# Designing a minibinder for a UrcA family protein

The target is a UrcA family protein from Burkholderiales.

Target sequence: MTSSLPAAASCLILLGLGACASEPPAPSVGMGVMVKLAQPSVDPTAIATLVSDTTARPARYVSATSAAWHAVTVACRGPADCELALRRLREDTTHFEAVQRDERKRIVSP

Starting binder sequence: SRYQRYFRRFFRIALRYFQRRGGEVTLFEFQRELDRYLRRQRLDELLDLSDRQIRDLFDAFVDNDEERFDRLVAQL

Co-folded model of the target and the binder:
């Protein structure tokens, strides 16, 4: 009689290591931008959608500023990601006549 | 020169306003407050300042440089 000791070592334990290569995303920040549209629009939803599509990021309409400019926030994750989003807007001259980053600045103290 | 009195007042009002709100400001917030002020003073001819003019005023304001701000206004 041949003894059949099962060498059922443990290959199944390695399946537990297939848990997640994903780490939590970096915190998103709302980058303020001001945009002037190549084709005028007053529809906040359409403007937010356009900015979102161009940047491939969530965007939220904030307000019209003076006459022709719209303030929008764009969700981005860290400085390099925010710079990429801004670059995409600036390069999209078909939809945006002008783009300005609306950074928060500290007023110099007296 | 005709506008300098109005813009000196704006500078001081806006400085107090933003300092009470944490001492920070964006170009959008600055432009919005300037537009509101100019409308209240019935200076509607100044609502069409160029993007460069607005940016230069904003930069002087953020630097808390009232003298430079006043010189920019003198050129309007």

All structures and binding effects described here are predicted by computation, and none has been measured.

## Helix 4 and its neighbors

What happens when the binder changes leucine 15 to phenylalanine and valine 62 to asparagine? Leu15 rests against the target's Ile107, while Val62 touches its Lys105 and shares a backbone hydrogen bond with its Val108. The variant is predicted to bind worse, so the starting sequence remains the working design. No reliable bound arrangement emerges. Either added bulk or lost hydrophobic character could be responsible.

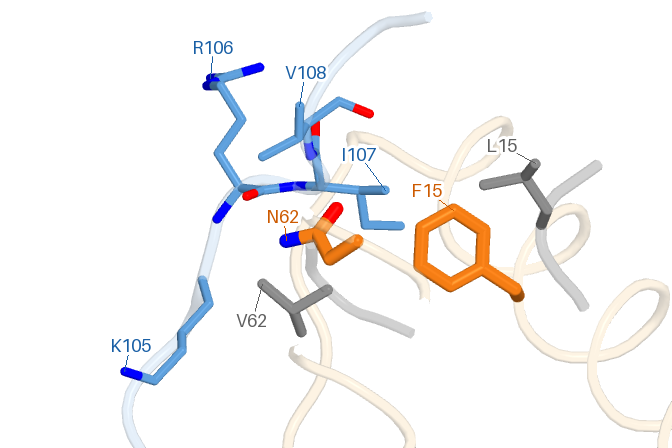
Valine 62 to asparagine and leucine 15 to phenylalanine, overlaid on the earlier pose near the target's Lys105 to Val108, with old side chains gray, new ones orange and target residues blue. Only one of the repeated predictions is pictured each time, with dashes for its possible hydrogen bonds; a bond that most other predictions lack is treated as absent in the text.

How does aspartate 63 to serine fare? The binder's Asp63 only grazes the target's Val108. This step ranks about the same and is not kept. Serine makes equally little contact, suggesting that the negative charge matters little here.

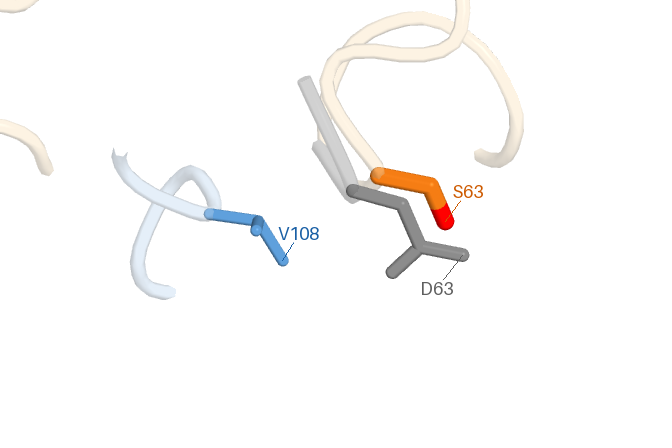
Aspartate 63 to serine, beside the target's Val108.

What about aspartate 51 to alanine with phenylalanine 58 to tryptophan? In the binder's helix 4, Asp51 hydrogen-bonds to the target's Trp69, and Phe58 lies against its Lys105. The pair is predicted to boost binding greatly and enters the working design. Ala51 touches the target's Trp69 and Gln100, and the broader Trp58 ring covers Glu103 as well as Lys105. The target's Glu103 also gains a salt bridge to binder Arg55 and a backbone hydrogen bond to binder Leu27. A closer fit probably explains the gain, though neither substitution can be credited alone.

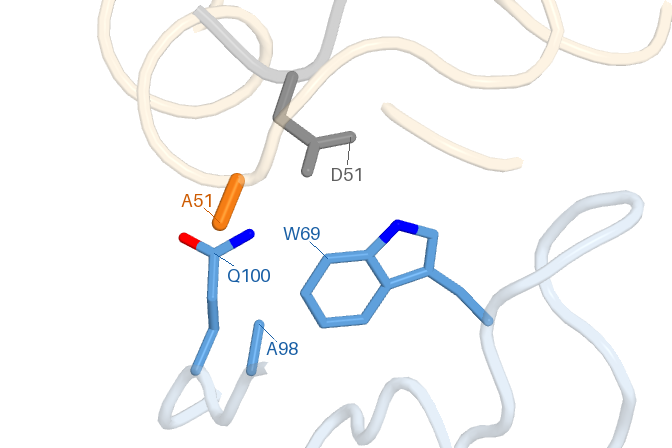
Aspartate 51 to alanine, near the target's Trp69, Ala98 and Gln100.

## Around the target's Trp69 and Gln100

What follows from glutamine 31 to lysine together with alanine 51 to aspartate? Gln31, in the binder's helix 2, brushes the target's Met34, Thr65, Ser66 and Trp69, while Ala51 meets Trp69 and Gln100. The variant ranks far worse and is dropped. Lys31 reaches the target's Trp69 and Asp51 regains its hydrogen bond there, but the backbone bond from binder Leu27 to target Glu103 disappears. Crowding two charges around Trp69 may disturb the fit.

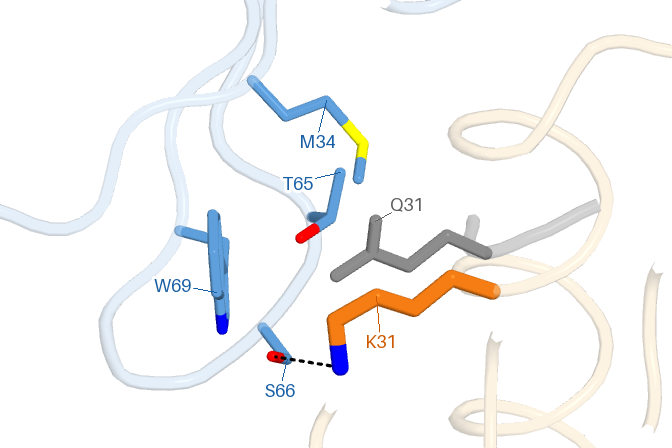
Glutamine 31 to lysine, among the target's Met34, Thr65, Ser66 and Trp69.

How does the binder respond to aspartate 48 to alanine and aspartate 59 to methionine? Asp48 has marginal contact with the target's Lys36, and Asp59 forms a salt bridge with its Lys105. The pair underperforms in silico and is set aside. Ala48 has no lasting contact, and Met59 leans on the lysine without balancing its charge. Binder Arg55 also loses two hydrogen bonds, so weakened polar pairing is a plausible cause.

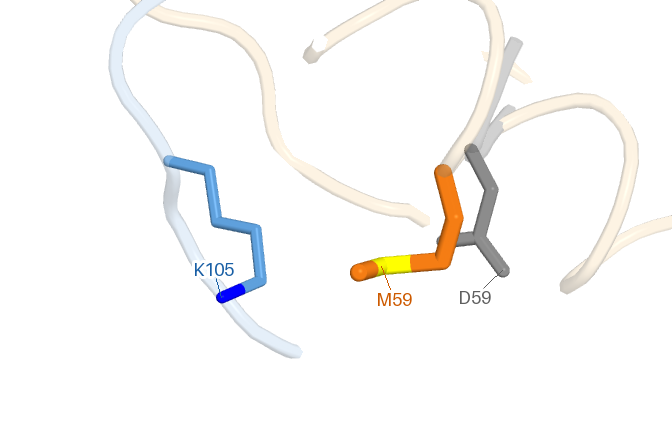
Aspartate 59 to methionine, next to the target's Lys105.

What does leucine 27 to arginine do? The binder's Leu27 nestles against the target's Met34 and Gln100, with backbone hydrogen bonds to Asp102 and Glu103. The substitution is predicted to diminish binding and is not kept. Arg27 hydrogen-bonds to the target's Gln100, but binder Arg55 loses its links to Gln100, Arg101 and Glu103. The two arginines appear to compete for one polar patch.

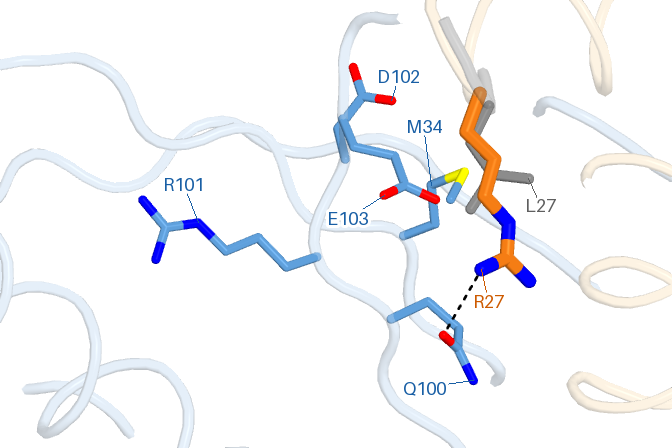
Leucine 27 to arginine, with the target's Met34 and Gln100 to Glu103.

What comes of glutamine 31 to arginine plus alanine 51 to leucine? The binder's Gln31 sits loosely by the target's Thr65 and Ser66, and Ala51 touches its Trp69 and Gln100. This combination ranks worse, leaving the working design unchanged. Arg31 hydrogen-bonds to the target's Ser66, while Leu51 finds no new partners. Binder Arg55 loses its bond to the target's Arg101 backbone, perhaps because the extra bulk shifts helix 4.

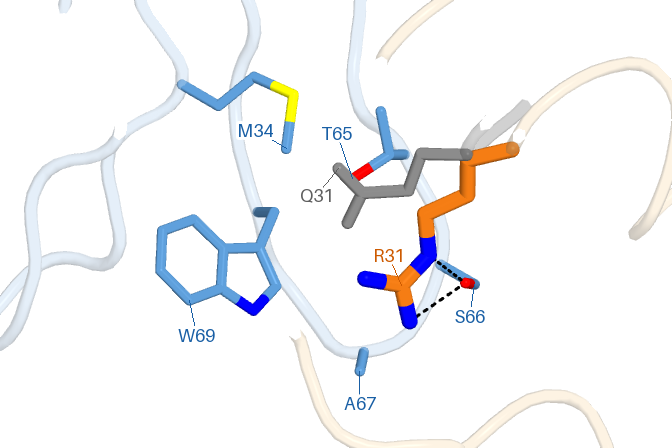
Glutamine 31 to arginine, near the target's Thr65, Ser66 and Trp69.

And arginine 55 to glutamate with tryptophan 58 to tyrosine? The binder's Arg55 bonds to the target's Gln100, Arg101 and Glu103, while Trp58 covers Glu103 and Lys105. The variant is predicted to bind far worse and is discarded. Glu55 puts a negative charge beside the target's Glu103, and Tyr58 engages only Lys105, albeit with a new backbone hydrogen bond. Repulsion and reduced coverage could both contribute.

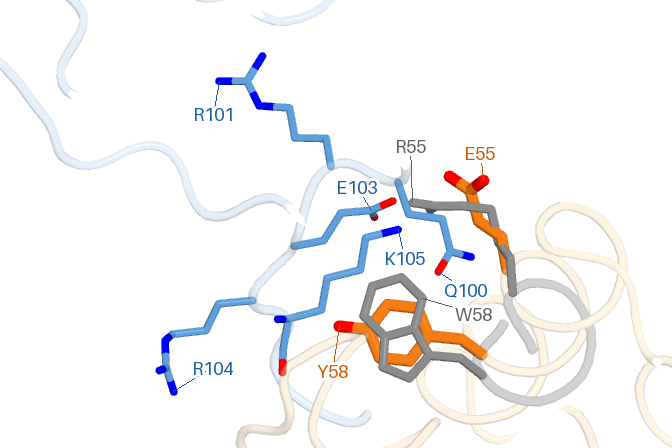
Arginine 55 to glutamate and tryptophan 58 to tyrosine, along the target's Gln100 to Lys105.

Where do alanine 51 to glutamate and isoleucine 54 to leucine lead? The binder's Ala51 contacts the target's Trp69 and Gln100, whereas Ile54 has no consistent partner. This step underperforms in silico and is not adopted. Glu51 forms a salt bridge with the target's Arg90 but leaves Trp69, and Leu54 just skims Met34 and Gln100. The new charge pair may not repay the lost packing.

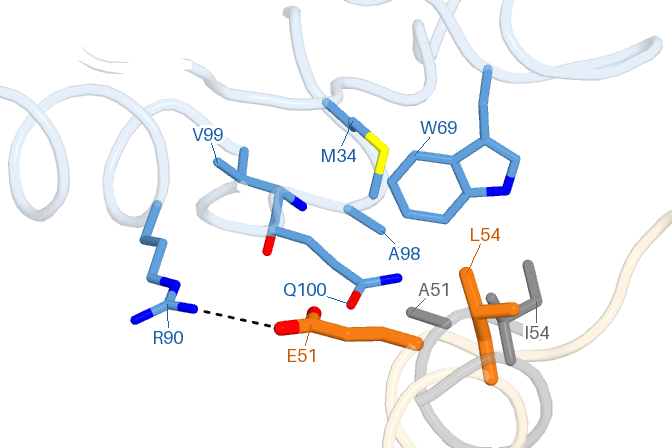
Alanine 51 to glutamate and isoleucine 54 to leucine, near the target's Trp69, Arg90 and Gln100.

## Along the target's Asp102 to Ile107

What is the effect of tyrosine 17 to arginine and leucine 27 to isoleucine? The binder's Tyr17 makes no regular target contact, while Leu27 lies against the target's Met34 and Gln100. The pair outperforms the working design in silico and is carried forward. Arg17 also stays clear of the target, and Ile27 keeps the Met34 contact and both backbone bonds. The contacts do not explain the improvement.

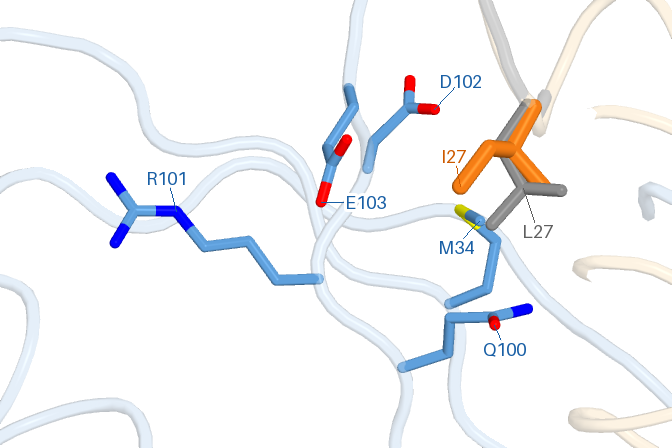
Leucine 27 to isoleucine, beside the target's Met34 and Gln100 to Glu103.

How do glutamate 24 to arginine and aspartate 35 to lysine play out? Glu24, on the binder's short strand, forms salt bridges with the target's Arg104 and Arg106, and Asp35 touches its Ser66. The two are predicted to diminish binding sharply and are dropped. The complex has no dependable pose. An arginine facing two target arginines would be expected to repel them, though Lys35 may share the blame.

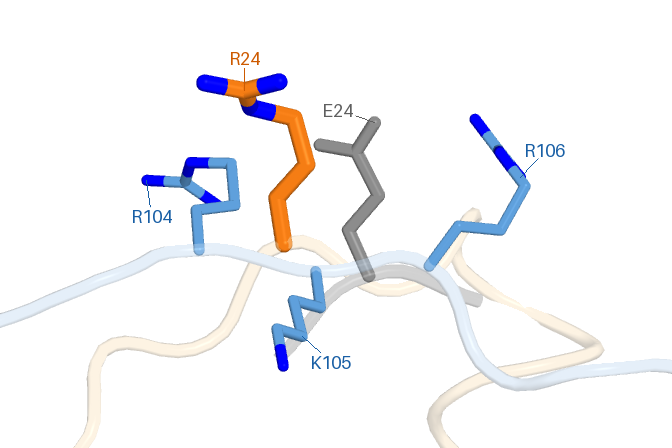
Glutamate 24 to arginine, overlaid on the earlier pose by the target's Arg104, Lys105 and Arg106.

What if the binder takes leucine 15 to tryptophan and tryptophan 58 to aspartate? Leu15 meets the target's Ile107, and Trp58 spans Glu103, Arg104 and Lys105. The result ranks far worse and is not kept. Trp15 extends to the target's Pro110 and Asp58 pairs with Lys105, but hydrogen bonds to Arg106 and Val108 vanish. A salt bridge seems a poor replacement for the broad ring, and Trp15 may also displace nearby backbone.

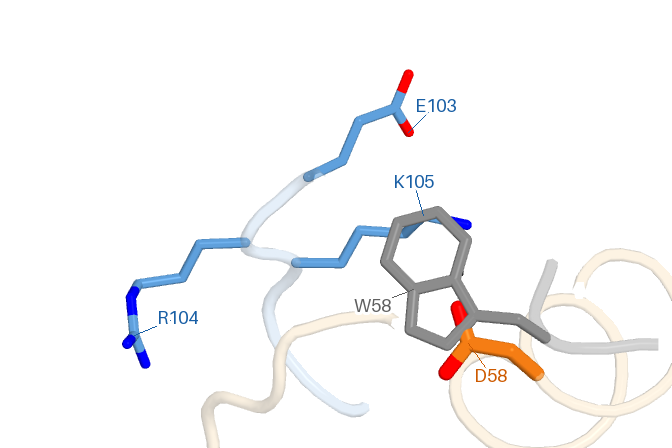
Tryptophan 58 to aspartate, facing the target's Glu103, Arg104 and Lys105.

What happens with glutamine 31 to asparagine and alanine 51 to proline? The binder's Gln31 now rests on the target's Thr65, and Ala51 on its Trp69 and Gln100. The variant underperforms heavily in silico, so the working design stands. The shorter Asn31 hardly reaches the target's Thr65, and binder Phe28 shifts away from it too. Pro51 still touches the target's Trp69, but its rigid ring may alter how helix 4 sits.

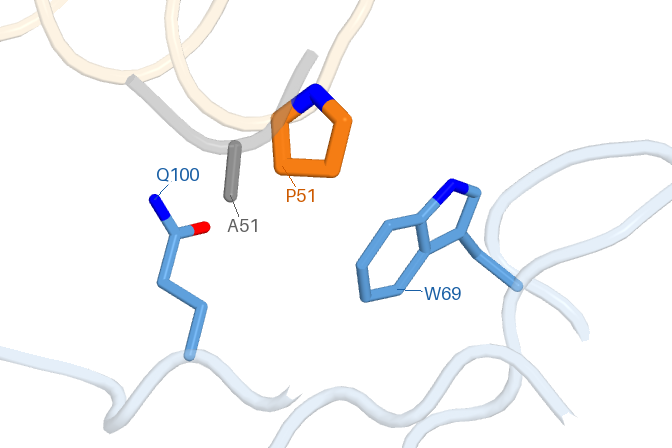
Alanine 51 to proline, by the target's Trp69 and Gln100.

What does isoleucine 27 to arginine do in this background? The binder's Ile27 touches the target's Met34 and bonds through its backbone to Asp102 and Glu103. The variant is predicted to bind much worse and is discarded. Arg27 again hydrogen-bonds to the target's Gln100, and binder Arg55 again loses its salt bridge to Glu103. Two single substitutions now suggest that arginine here disrupts its neighbor.

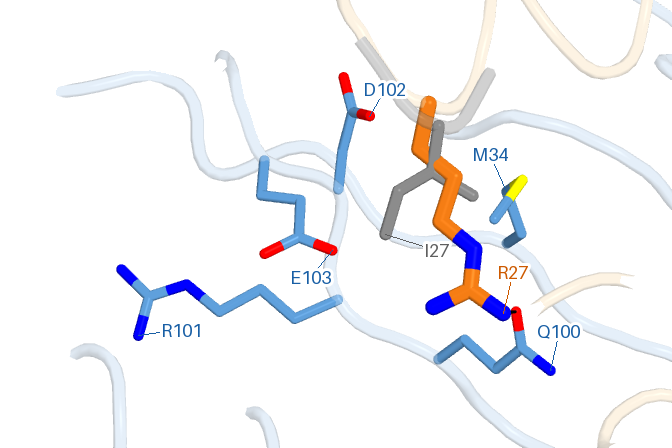
Isoleucine 27 to arginine, with the target's Met34 and Gln100 to Glu103.

## The flanks of the interface

How do phenylalanine 61 to tryptophan and aspartate 63 to glutamate compare? The binder's Phe61 and Asp63 lightly touch the target's Ile107 and Val108, respectively. Predicted binding is essentially unchanged, and neither is kept. Trp61 presses more fully on the target's Ile107 and Glu63 stays peripheral, while binder Asn64 loses its hold on Val108. The gains and losses may cancel.

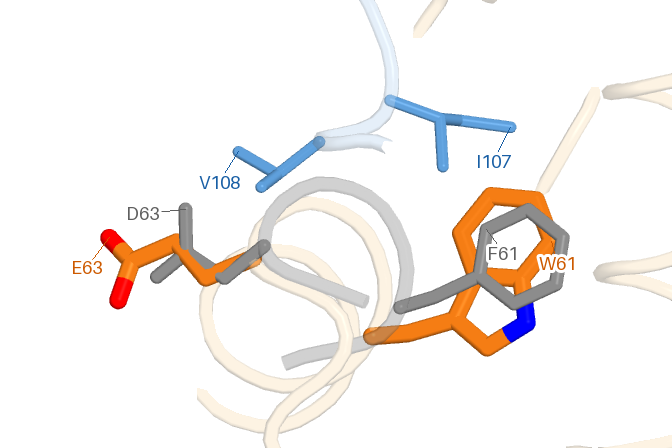
Phenylalanine 61 to tryptophan and aspartate 63 to glutamate, near the target's Ile107 and Val108.

What about alanine 51 to leucine with valine 62 to methionine? The binder's Ala51 adjoins the target's Trp69 and Gln100, while Val62 touches Lys105 and bonds to the Val108 backbone. This step ranks worse and is set aside. Met62 spreads to the target's Arg106 and Ile107, and Leu51 again adds no partners. The extra contact evidently does not ensure a better fit, but the cause is unclear.

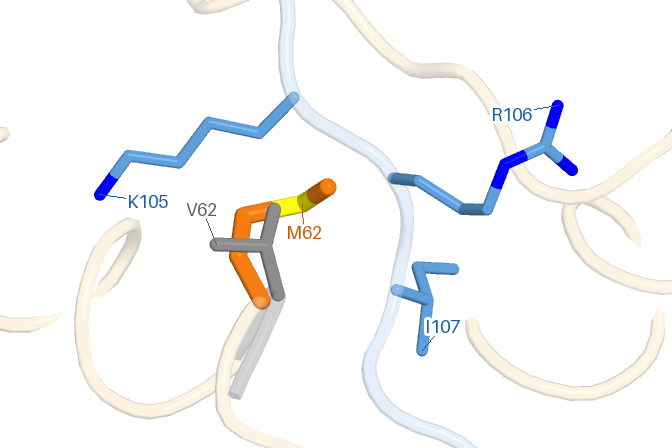
Valine 62 to methionine, along the target's Lys105, Arg106 and Ile107.

What results from threonine 26 to alanine and alanine 51 to glutamate? Thr26, on the binder's strand, lies against the target's Glu103 and Arg104, and Ala51 against Trp69 and Gln100. The pair is predicted to diminish binding severely and is dropped. No trustworthy pose is found. Glu51 allowed a pose earlier, so losing the strand-favoring threonine may matter, although the other residues differ too.

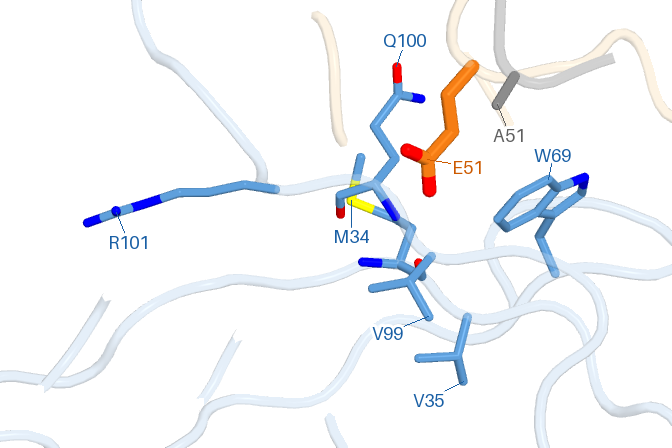
Alanine 51 to glutamate, overlaid on the earlier pose near the target's Trp69 and Gln100.

What does leucine 47 to aspartate bring? Leu47, in the binder's helix 3, has no stable contact with the target. The substitution is predicted to boost binding and joins the working design. Asp47 hydrogen-bonds to the target's Ser66 and to the backbone of Ala68, while its own backbone bonds to Lys36. A short hydrogen-bond acceptor probably anchors this target loop in a way leucine cannot.

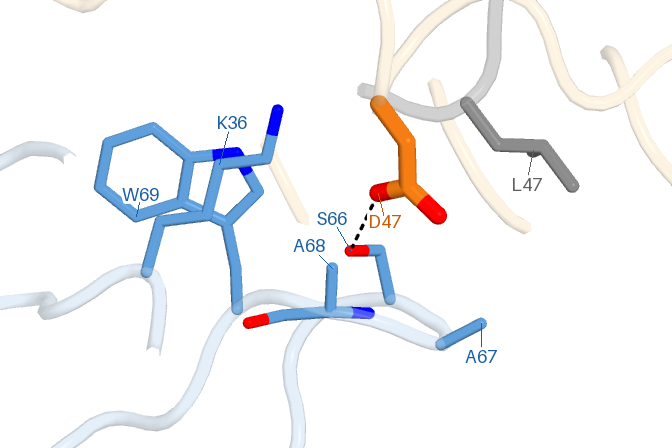
Leucine 47 to aspartate, with the old binder overlaid on the new pose near the target's Lys36, Ser66 and Ala68.

## What the target asks of a binder

The best design carries Arg17, Ile27, Asp47, Ala51 and Trp58. It ranks far better than the start, and its interface is predicted with confidence.

Final binder sequence: SRYQRYFRRFFRIALRRFQRRGGEVTIFEFQRELDRYLRRQRLDELDDLSARQIRDLWDAFVDNDEERFDRLVAQL

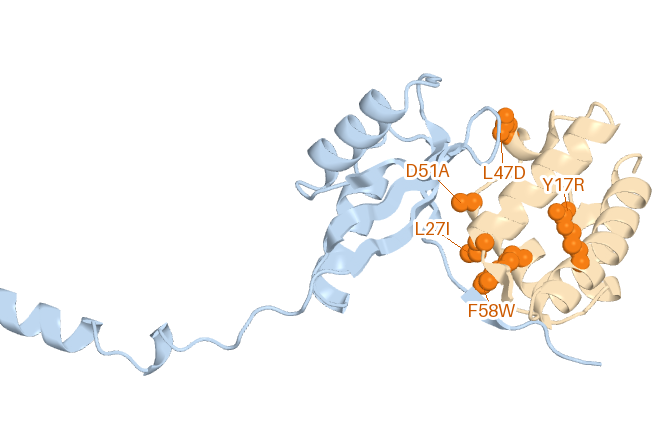
The final complex, with the target pale blue, the binder pale orange and side chains that differ from the start as orange spheres.

The predictions favor a binder that follows the target's Asp102 to Val108 with backbone hydrogen bonds, supplied by binder residues 22, 23, 25, 27, 28, 62 and 64. Complementary charges line this stretch: binder Glu24 faces the target's Arg104 and Arg106, binder Arg55 its Glu103, and binder Asp59 its Lys105.

They also favor a broad aromatic ring at binder position 58, a branched hydrophobic residue at 27 against the target's Met34, a small one at 51 near its Gln100, and aspartate at 47 for its Ser66 to Ala68 loop. Binder Leu15, Thr26, Gln31 and Val62 look worth keeping, while position 63 appears tolerant.

The predictions most clearly disfavor arginine at binder position 27. Charge reversals at 24 and 55, and larger residues at 51, also look unfavorable, though these were seen only in paired substitutions. Above all, avoid adding a contact at the expense of the backbone pairing or the network around binder Arg55.